# Replacements in a nanobody designed against a Bacteroidota single-stranded DNA-binding protein

Target, a single-stranded DNA-binding protein from Bacteroidota: MNQVQNSVTLIGNLGKDPQPINTQKDDTTMISFSLATNEVYNNKQGEKVTTTQWHRCVAFGKKAEVIKQYAQKGSKMAVQGSLRYTRYTDKEGVERFSVDITVNDFAFLDSKPEAQSA

Starting nanobody (VHH), numbered sequentially along the chain, as is the target: QVQLVESGGGLVQPGGSLRLSCAASGFTLSDYNNYWVRQAPGKGPEWLSHMSDDGSTIKYTDSVKGRFTISRDNAKNTLYLQMNSLKPDDTAVYYCVAQDDFFPEYPYWGQGTQVTVSS

All structures and binding outcomes described here are computed predictions, with no experimental affinity data behind them.

## F102E

The F102E mutant is predicted to bind about as well as the parent sequence, here the starting design. In the parent, F102 of CDR3 lies against target strand residues S34, W54, H55 and R56, and its backbone hydrogen-bonds to R56. Glutamate keeps the backbone bond and trades the packing for a salt bridge to target K16 and a hydrogen bond to S34. Elsewhere, binder Y32 shifts its hydrogen bond from target Q19 to the backbone of P20, and binder F103 and E105 reach target V58 and T86, respectively. The new contacts appear to offset the loss of the ring, and the parent is retained.

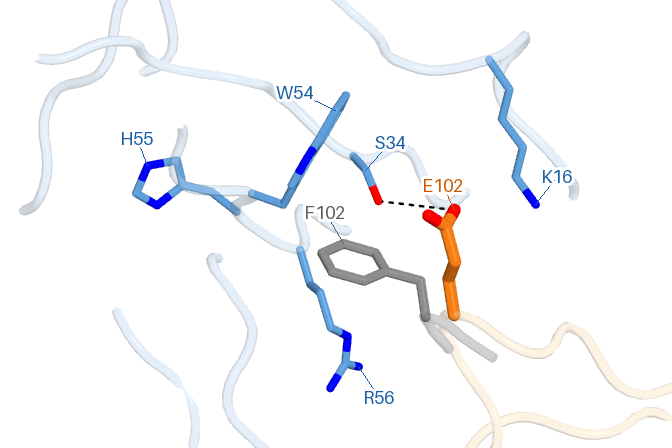
F102E beside target K16, S34, W54, H55 and R56, with the old side chain in gray, the new one in orange and target residues in blue. Only one of the repeated predictions is pictured each time, with dashes for its possible hydrogen bonds; some don't hold up in repeat predictions, and the text doesn't count them.

## Y35Q

Y35Q loosens the modelled hold of the binder on the target. Y35, in CDR1, only grazes target K91, and glutamine does the same. The one contact lost is between binder P104 and target Y88. The tyrosine may help to position CDR3, although its own contacts do not explain the result. The replacement is not kept.

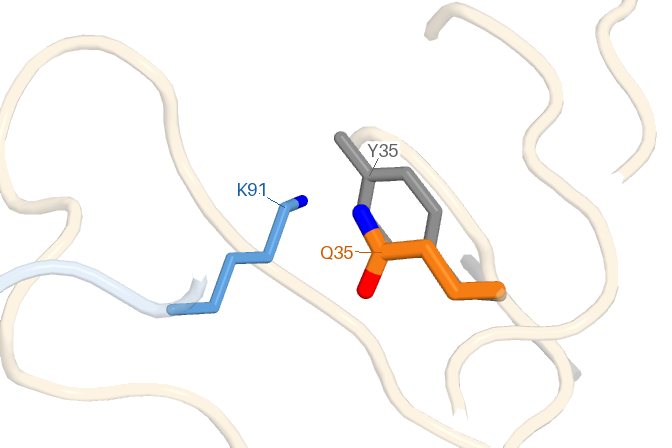
Y35Q shown with target K91.

## F103E

Introduced into the parent sequence, F103E produces a large predicted loss in binding. F103, in CDR3, rests on target strand residues S32, F33 and R56, whereas the mutant has no reliably modelled binding mode. Although R56 offers a nearby positive charge, this site probably needs a flat, nonpolar ring, and a carboxylate would be costly to shield from water. F103 stays.

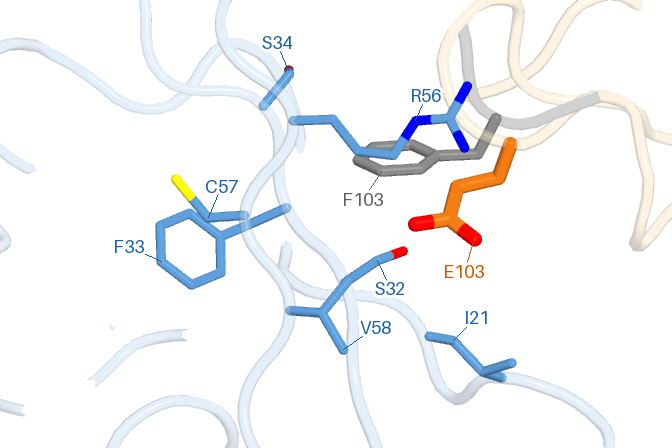
F103E among target I21, S32, F33, S34, R56, C57 and V58.

## E105G

In silico, the affinity of the E105G mutant falls far below that of the parent sequence. E105, in CDR3, forms a salt bridge with target R56, hydrogen-bonds to S98 and lies against Y88, although it is also near the like charge of target D100. With glycine, the complex cannot be modelled with confidence. The favorable contacts seem to outweigh any repulsion, and glycine may also make the loop too flexible. The parent is unchanged.

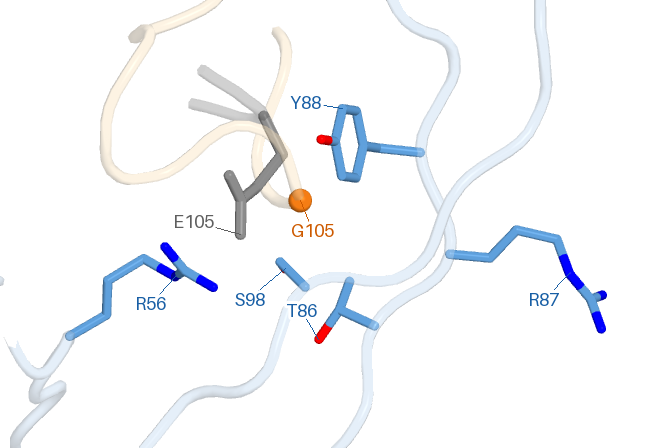
E105G with target R56, T86, R87, Y88 and S98.

## F102V

The predicted outcome of F102V for engagement of the target is a loss. Valine preserves the backbone hydrogen bond and packing with target R56, but no longer reaches S34, W54 or H55. New contacts from binder F103 to target V58 and from binder Y106 to target M30 do not compensate. Taken with F102E, this suggests that position 102 can contribute through either broad packing or polar bonds, and that a short aliphatic side chain supplies too little of either. The replacement is dropped.

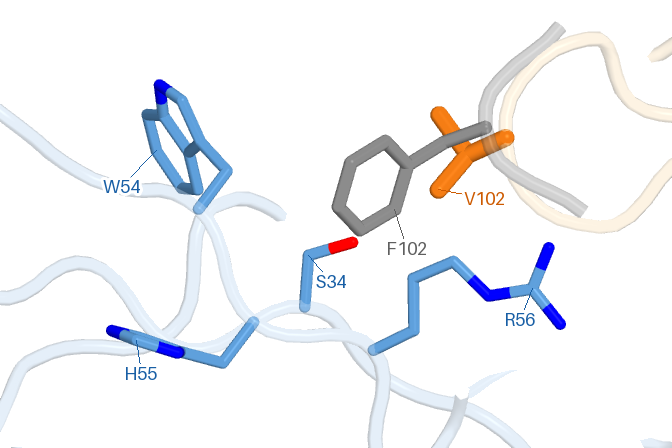
F102V next to target S34, W54, H55 and R56.

## P104R

Versus the parent sequence, the P104R mutant is probably a much weaker binder. P104 sits against target Y88, between the CDR3 residues F103 and E105, and its replacement leaves the docking uncertain. Proline restricts the backbone and may hold both neighbors in their binding orientation. Arginine removes that restraint and adds a long, positively charged side chain in the region of target R56, and either effect could be responsible. P104 is retained.

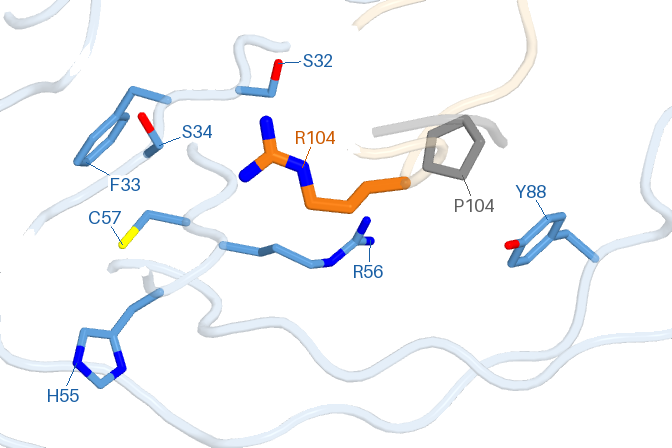
P104R, overlaid on the parent's pose, with target S32, F33, S34, H55, R56, C57 and Y88.

## Y108L

Y108L tightens the predicted hold of the binder on the target. Y108, at the end of CDR3, lies along target loop residues P20, I21 and N22 and hydrogen-bonds to the P20 backbone. Leucine gives up that bond and contacts I21, N22 and T23. Around it, binder V2 gains target T23, binder F27 gains P20, and binder Y32 forms a hydrogen bond to the P20 backbone. The smaller, branched side chain plausibly lets this target loop settle against the nanobody's N-terminus and CDR1. The Y108L mutant becomes the parent sequence.

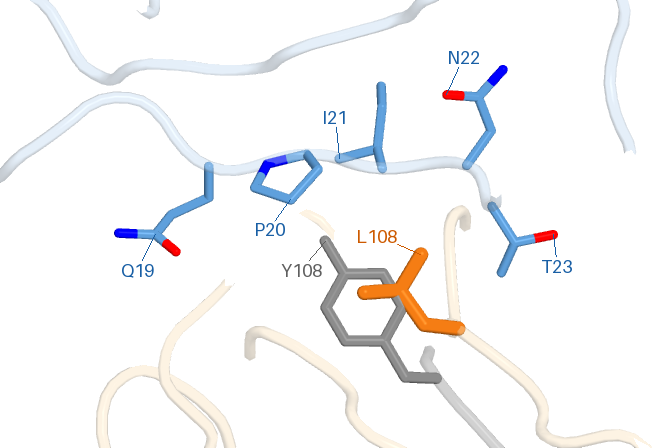
Y108L along target Q19, P20, I21, N22 and T23.

## Y106L

Y106L brings a large computed loss in binding when placed in the new parent. In that parent, Y106 of CDR3 packs against target I21 and M30 and hydrogen-bonds to target R84 and D100. The mutant yields no dependable model of the complex. Leucine remains hydrophobic, but it is shorter and has no hydroxyl, so it probably cannot link the nonpolar patch to the charged pair. Y106 stays.

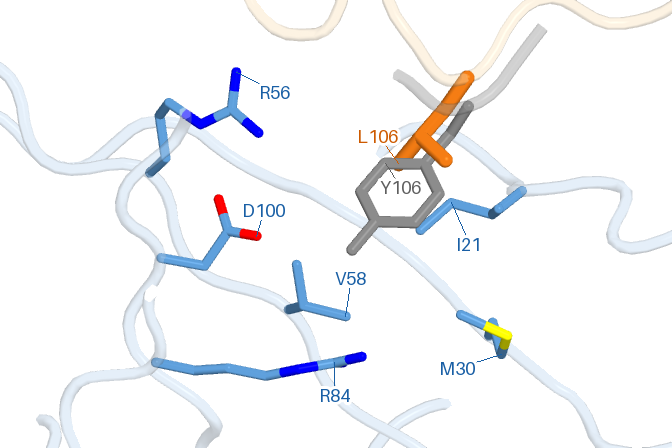
Y106L among target I21, M30, R56, V58, R84 and D100.

## Y32F

The computed affinity of the Y32F mutant improves over that of the parent sequence. Binder Y32, in CDR1, lies against target Q19 and hydrogen-bonds to both Q19 and the P20 backbone. Phenylalanine keeps only the packing, and binder F103 also loses its contact with target V58. The contacts alone do not account for the gain. One possibility is that the hydroxyl's bonds do not repay the cost of removing it from water, leaving the ring as the useful part. Y32F is carried forward with Y108L.

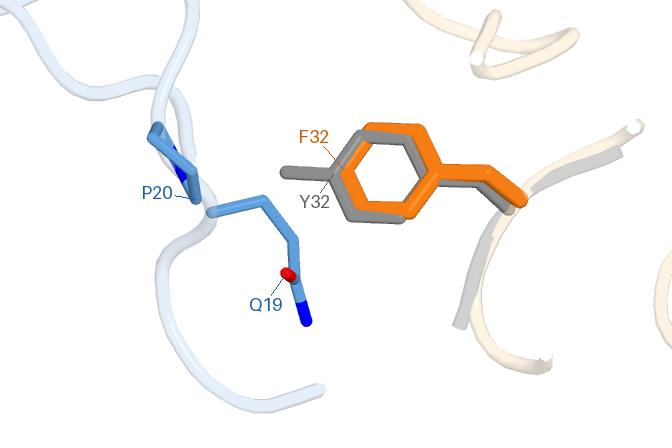
Y32F against target Q19 and P20.

## F103G

For modelled engagement of the target, the outcome of F103G is a severe loss. Glycine removes the ring that covers target S32, F33 and R56, and no convincing bound arrangement emerges. Because this replacement adds no charge, the result suggests that the loss with F103E also reflects the missing ring, and not simply an unwelcome carboxylate. The parent is retained.

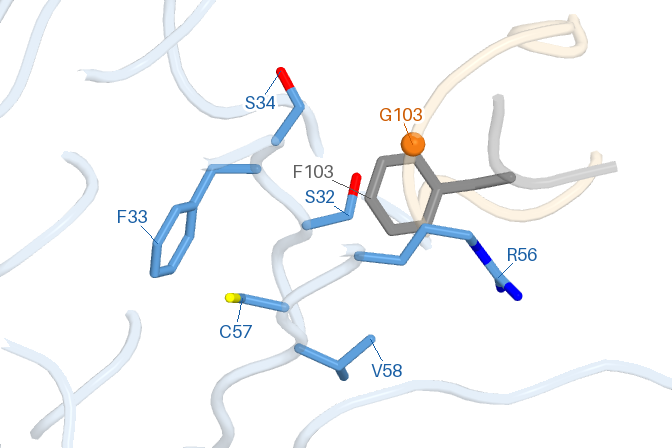
F103G, superimposed on the parent's pose, with target S32, F33, S34, R56, C57 and V58.

## F103Y

The F103Y mutant is expected to bind far more weakly than the parent sequence. Tyrosine retains the ring that meets target S32, F33 and R56 and adds only a hydroxyl, yet its placement on the target cannot be established. The site probably has no room or hydrogen-bonding partner for a polar group at the tip of the ring. Together, the glutamate, glycine and tyrosine mutants point to a close fit for phenylalanine, which is kept.

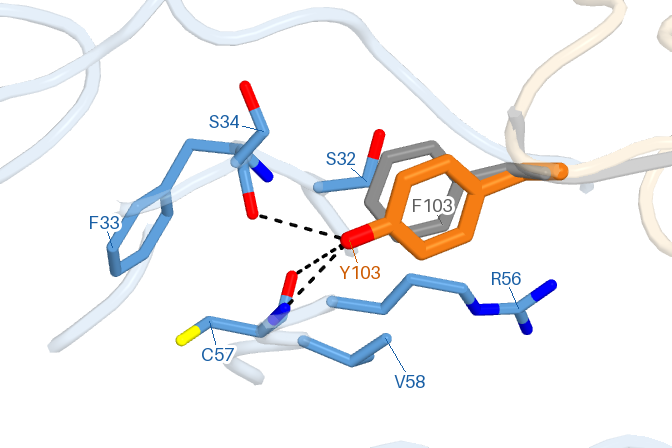
F103Y with target S32, F33, S34, R56, C57 and V58.

## L108F

L108F leaves the predicted hold on the target much looser. In the current parent, L108 contacts target P20, I21 and N22, and phenylalanine contacts the same residues. The differences lie elsewhere: binder Q1 loses target Q24, and binder V2 loses both its packing with T23 and a backbone-to-backbone hydrogen bond with Q24. Binder F102 gains target H55, evidently without making up the deficit. Since leucine is also favored over tyrosine here, an aromatic ring may keep the target loop from closing on the nanobody's N-terminus. L108 stays.

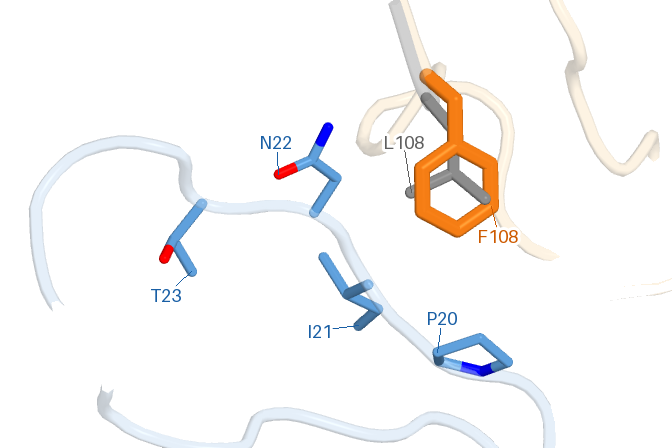
L108F along target P20, I21, N22 and T23.

## D100L

Introduced into the parent sequence, D100L produces a predicted gain in binding. Binder D100, in CDR3, forms a salt bridge with target K16, whereas leucine packs against target Q19. Binder F103 now extends to target C57 and V58. Binder Y106 exchanges target V58 for M30, and binder L108 loses target P20. A salt bridge to a flexible loop lysine may be worth little, and the nonpolar replacement may allow F103 to seat more fully on the strands. D100L joins Y108L and Y32F in the parent sequence.

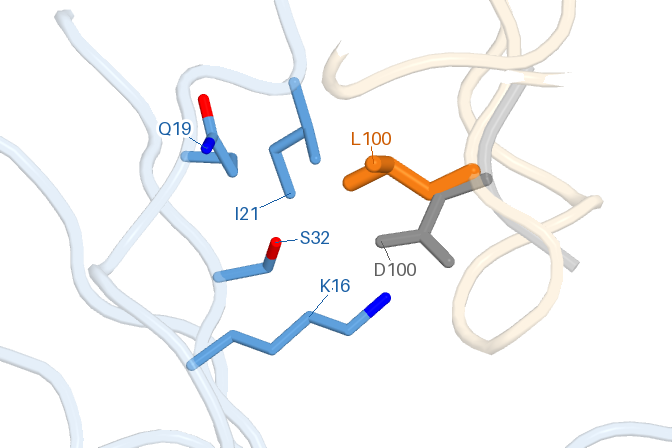
Binder replacement D100L with target K16, Q19, I21 and S32.

## E105G in the Y32F/D100L/Y108L background

In this background, the computed affinity of the E105G mutant declines sharply relative to the parent sequence. E105 still pairs with target R56, hydrogen-bonds to S98 and lies against Y88, and glycine again leaves no trustworthy model of the complex. The replacements accumulated elsewhere do not appear to lessen the dependence on this glutamate, which is retained.

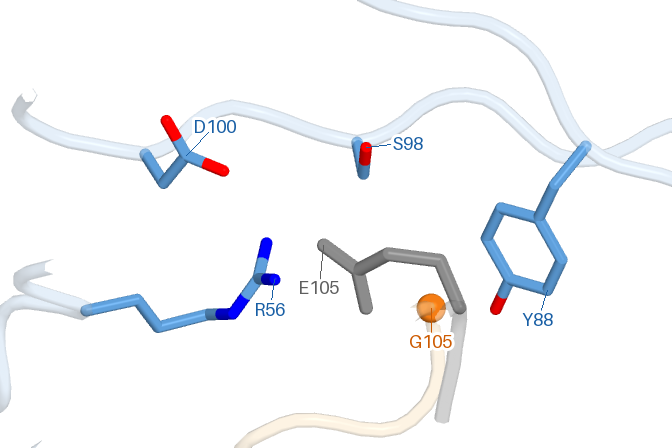
E105G, overlaid on the parent's pose, with target R56, Y88, S98 and D100.

## Y106F

The predicted outcome of Y106F is a large loss of engagement. Phenylalanine could in principle keep the packing against target I21 and M30, but it cannot hydrogen-bond to target R84 or D100, and its binding mode is unresolved. With Y106L, this implicates the hydroxyl as a key group. The same chemical change is favorable at binder position 32, perhaps because the hydroxyl there has only neutral partners, whereas here it bonds to charged ones. Y106 is kept.

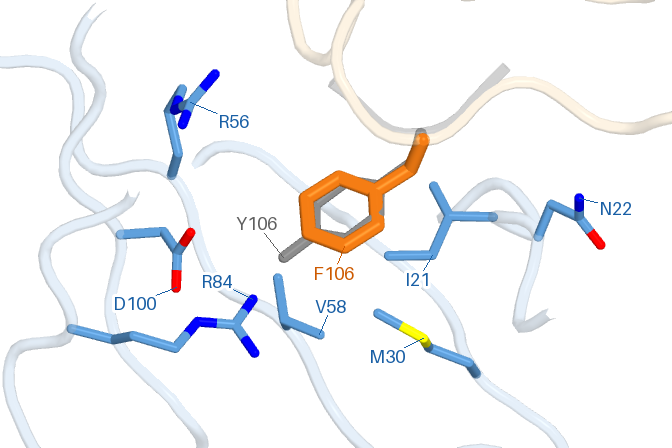
Y106F among target I21, N22, M30, R56, V58, R84 and D100.

## F32D

Versus the parent sequence, the F32D mutant is probably by far the weaker binder. Binder F32 now covers target Q19 and P20, and with aspartate the nanobody cannot be placed reliably. A short, charged side chain is poorly suited to lying against a proline ring. The order of phenylalanine, tyrosine and aspartate is consistent with a preference for a large, nonpolar surface. The replacement is not kept.

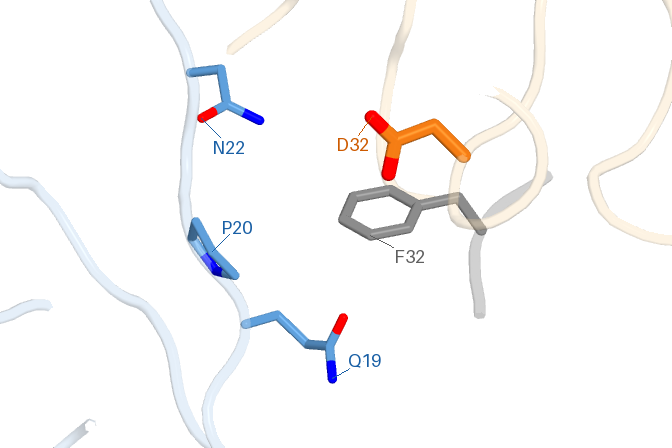
F32D beside target Q19, P20 and N22.

## Final design and the preferences of the target

The best design overall is Y32F/D100L/Y108L. It is predicted to bind far better than the starting nanobody, and its interface is modelled with confidence.

Final sequence: QVQLVESGGGLVQPGGSLRLSCAASGFTLSDFNNYWVRQAPGKGPEWLSHMSDDGSTIKYTDSVKGRFTISRDNAKNTLYLQMNSLKPDDTAVYYCVAQLDFFPEYPLWGQGTQVTVSS

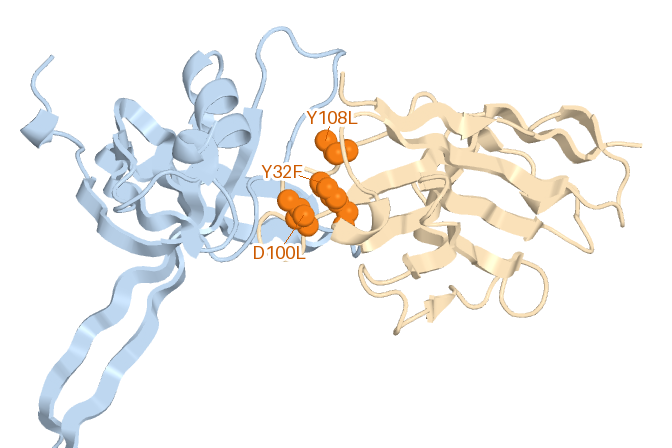
The final complex, with the target in pale blue, the binder in pale orange and the side chains that differ from the start as orange spheres.

The predictions favor an intact CDR3 core at binder positions 103 to 106. Position 103 calls for phenylalanine on target S32, F33, R56, C57 and V58, and position 104 for proline against Y88. Position 105 calls for glutamate bonded to target R56 and S98, and position 106 for tyrosine that lies on I21 and M30 while bonding to R84 and D100. Position 102 is more tolerant, accepting either an aromatic ring near target W54 or a glutamate that reaches K16.

Along the target loop from Q19 to Q24, the models prefer nonpolar binder side chains of suitable size: phenylalanine at 32, leucine at 100 and leucine at 108, with room left for the binder's N-terminus to meet T23 and Q24. Each of these is favored even though it gives up a hydrogen bond or salt bridge.

The predictions argue against an acidic residue at binder position 32 or 103, an added hydroxyl at 103, removal of the hydroxyl at 106 and an aromatic ring at 108. They also disfavor glycine at 103 or 105, arginine at 104, valine at 102 and glutamine at 35.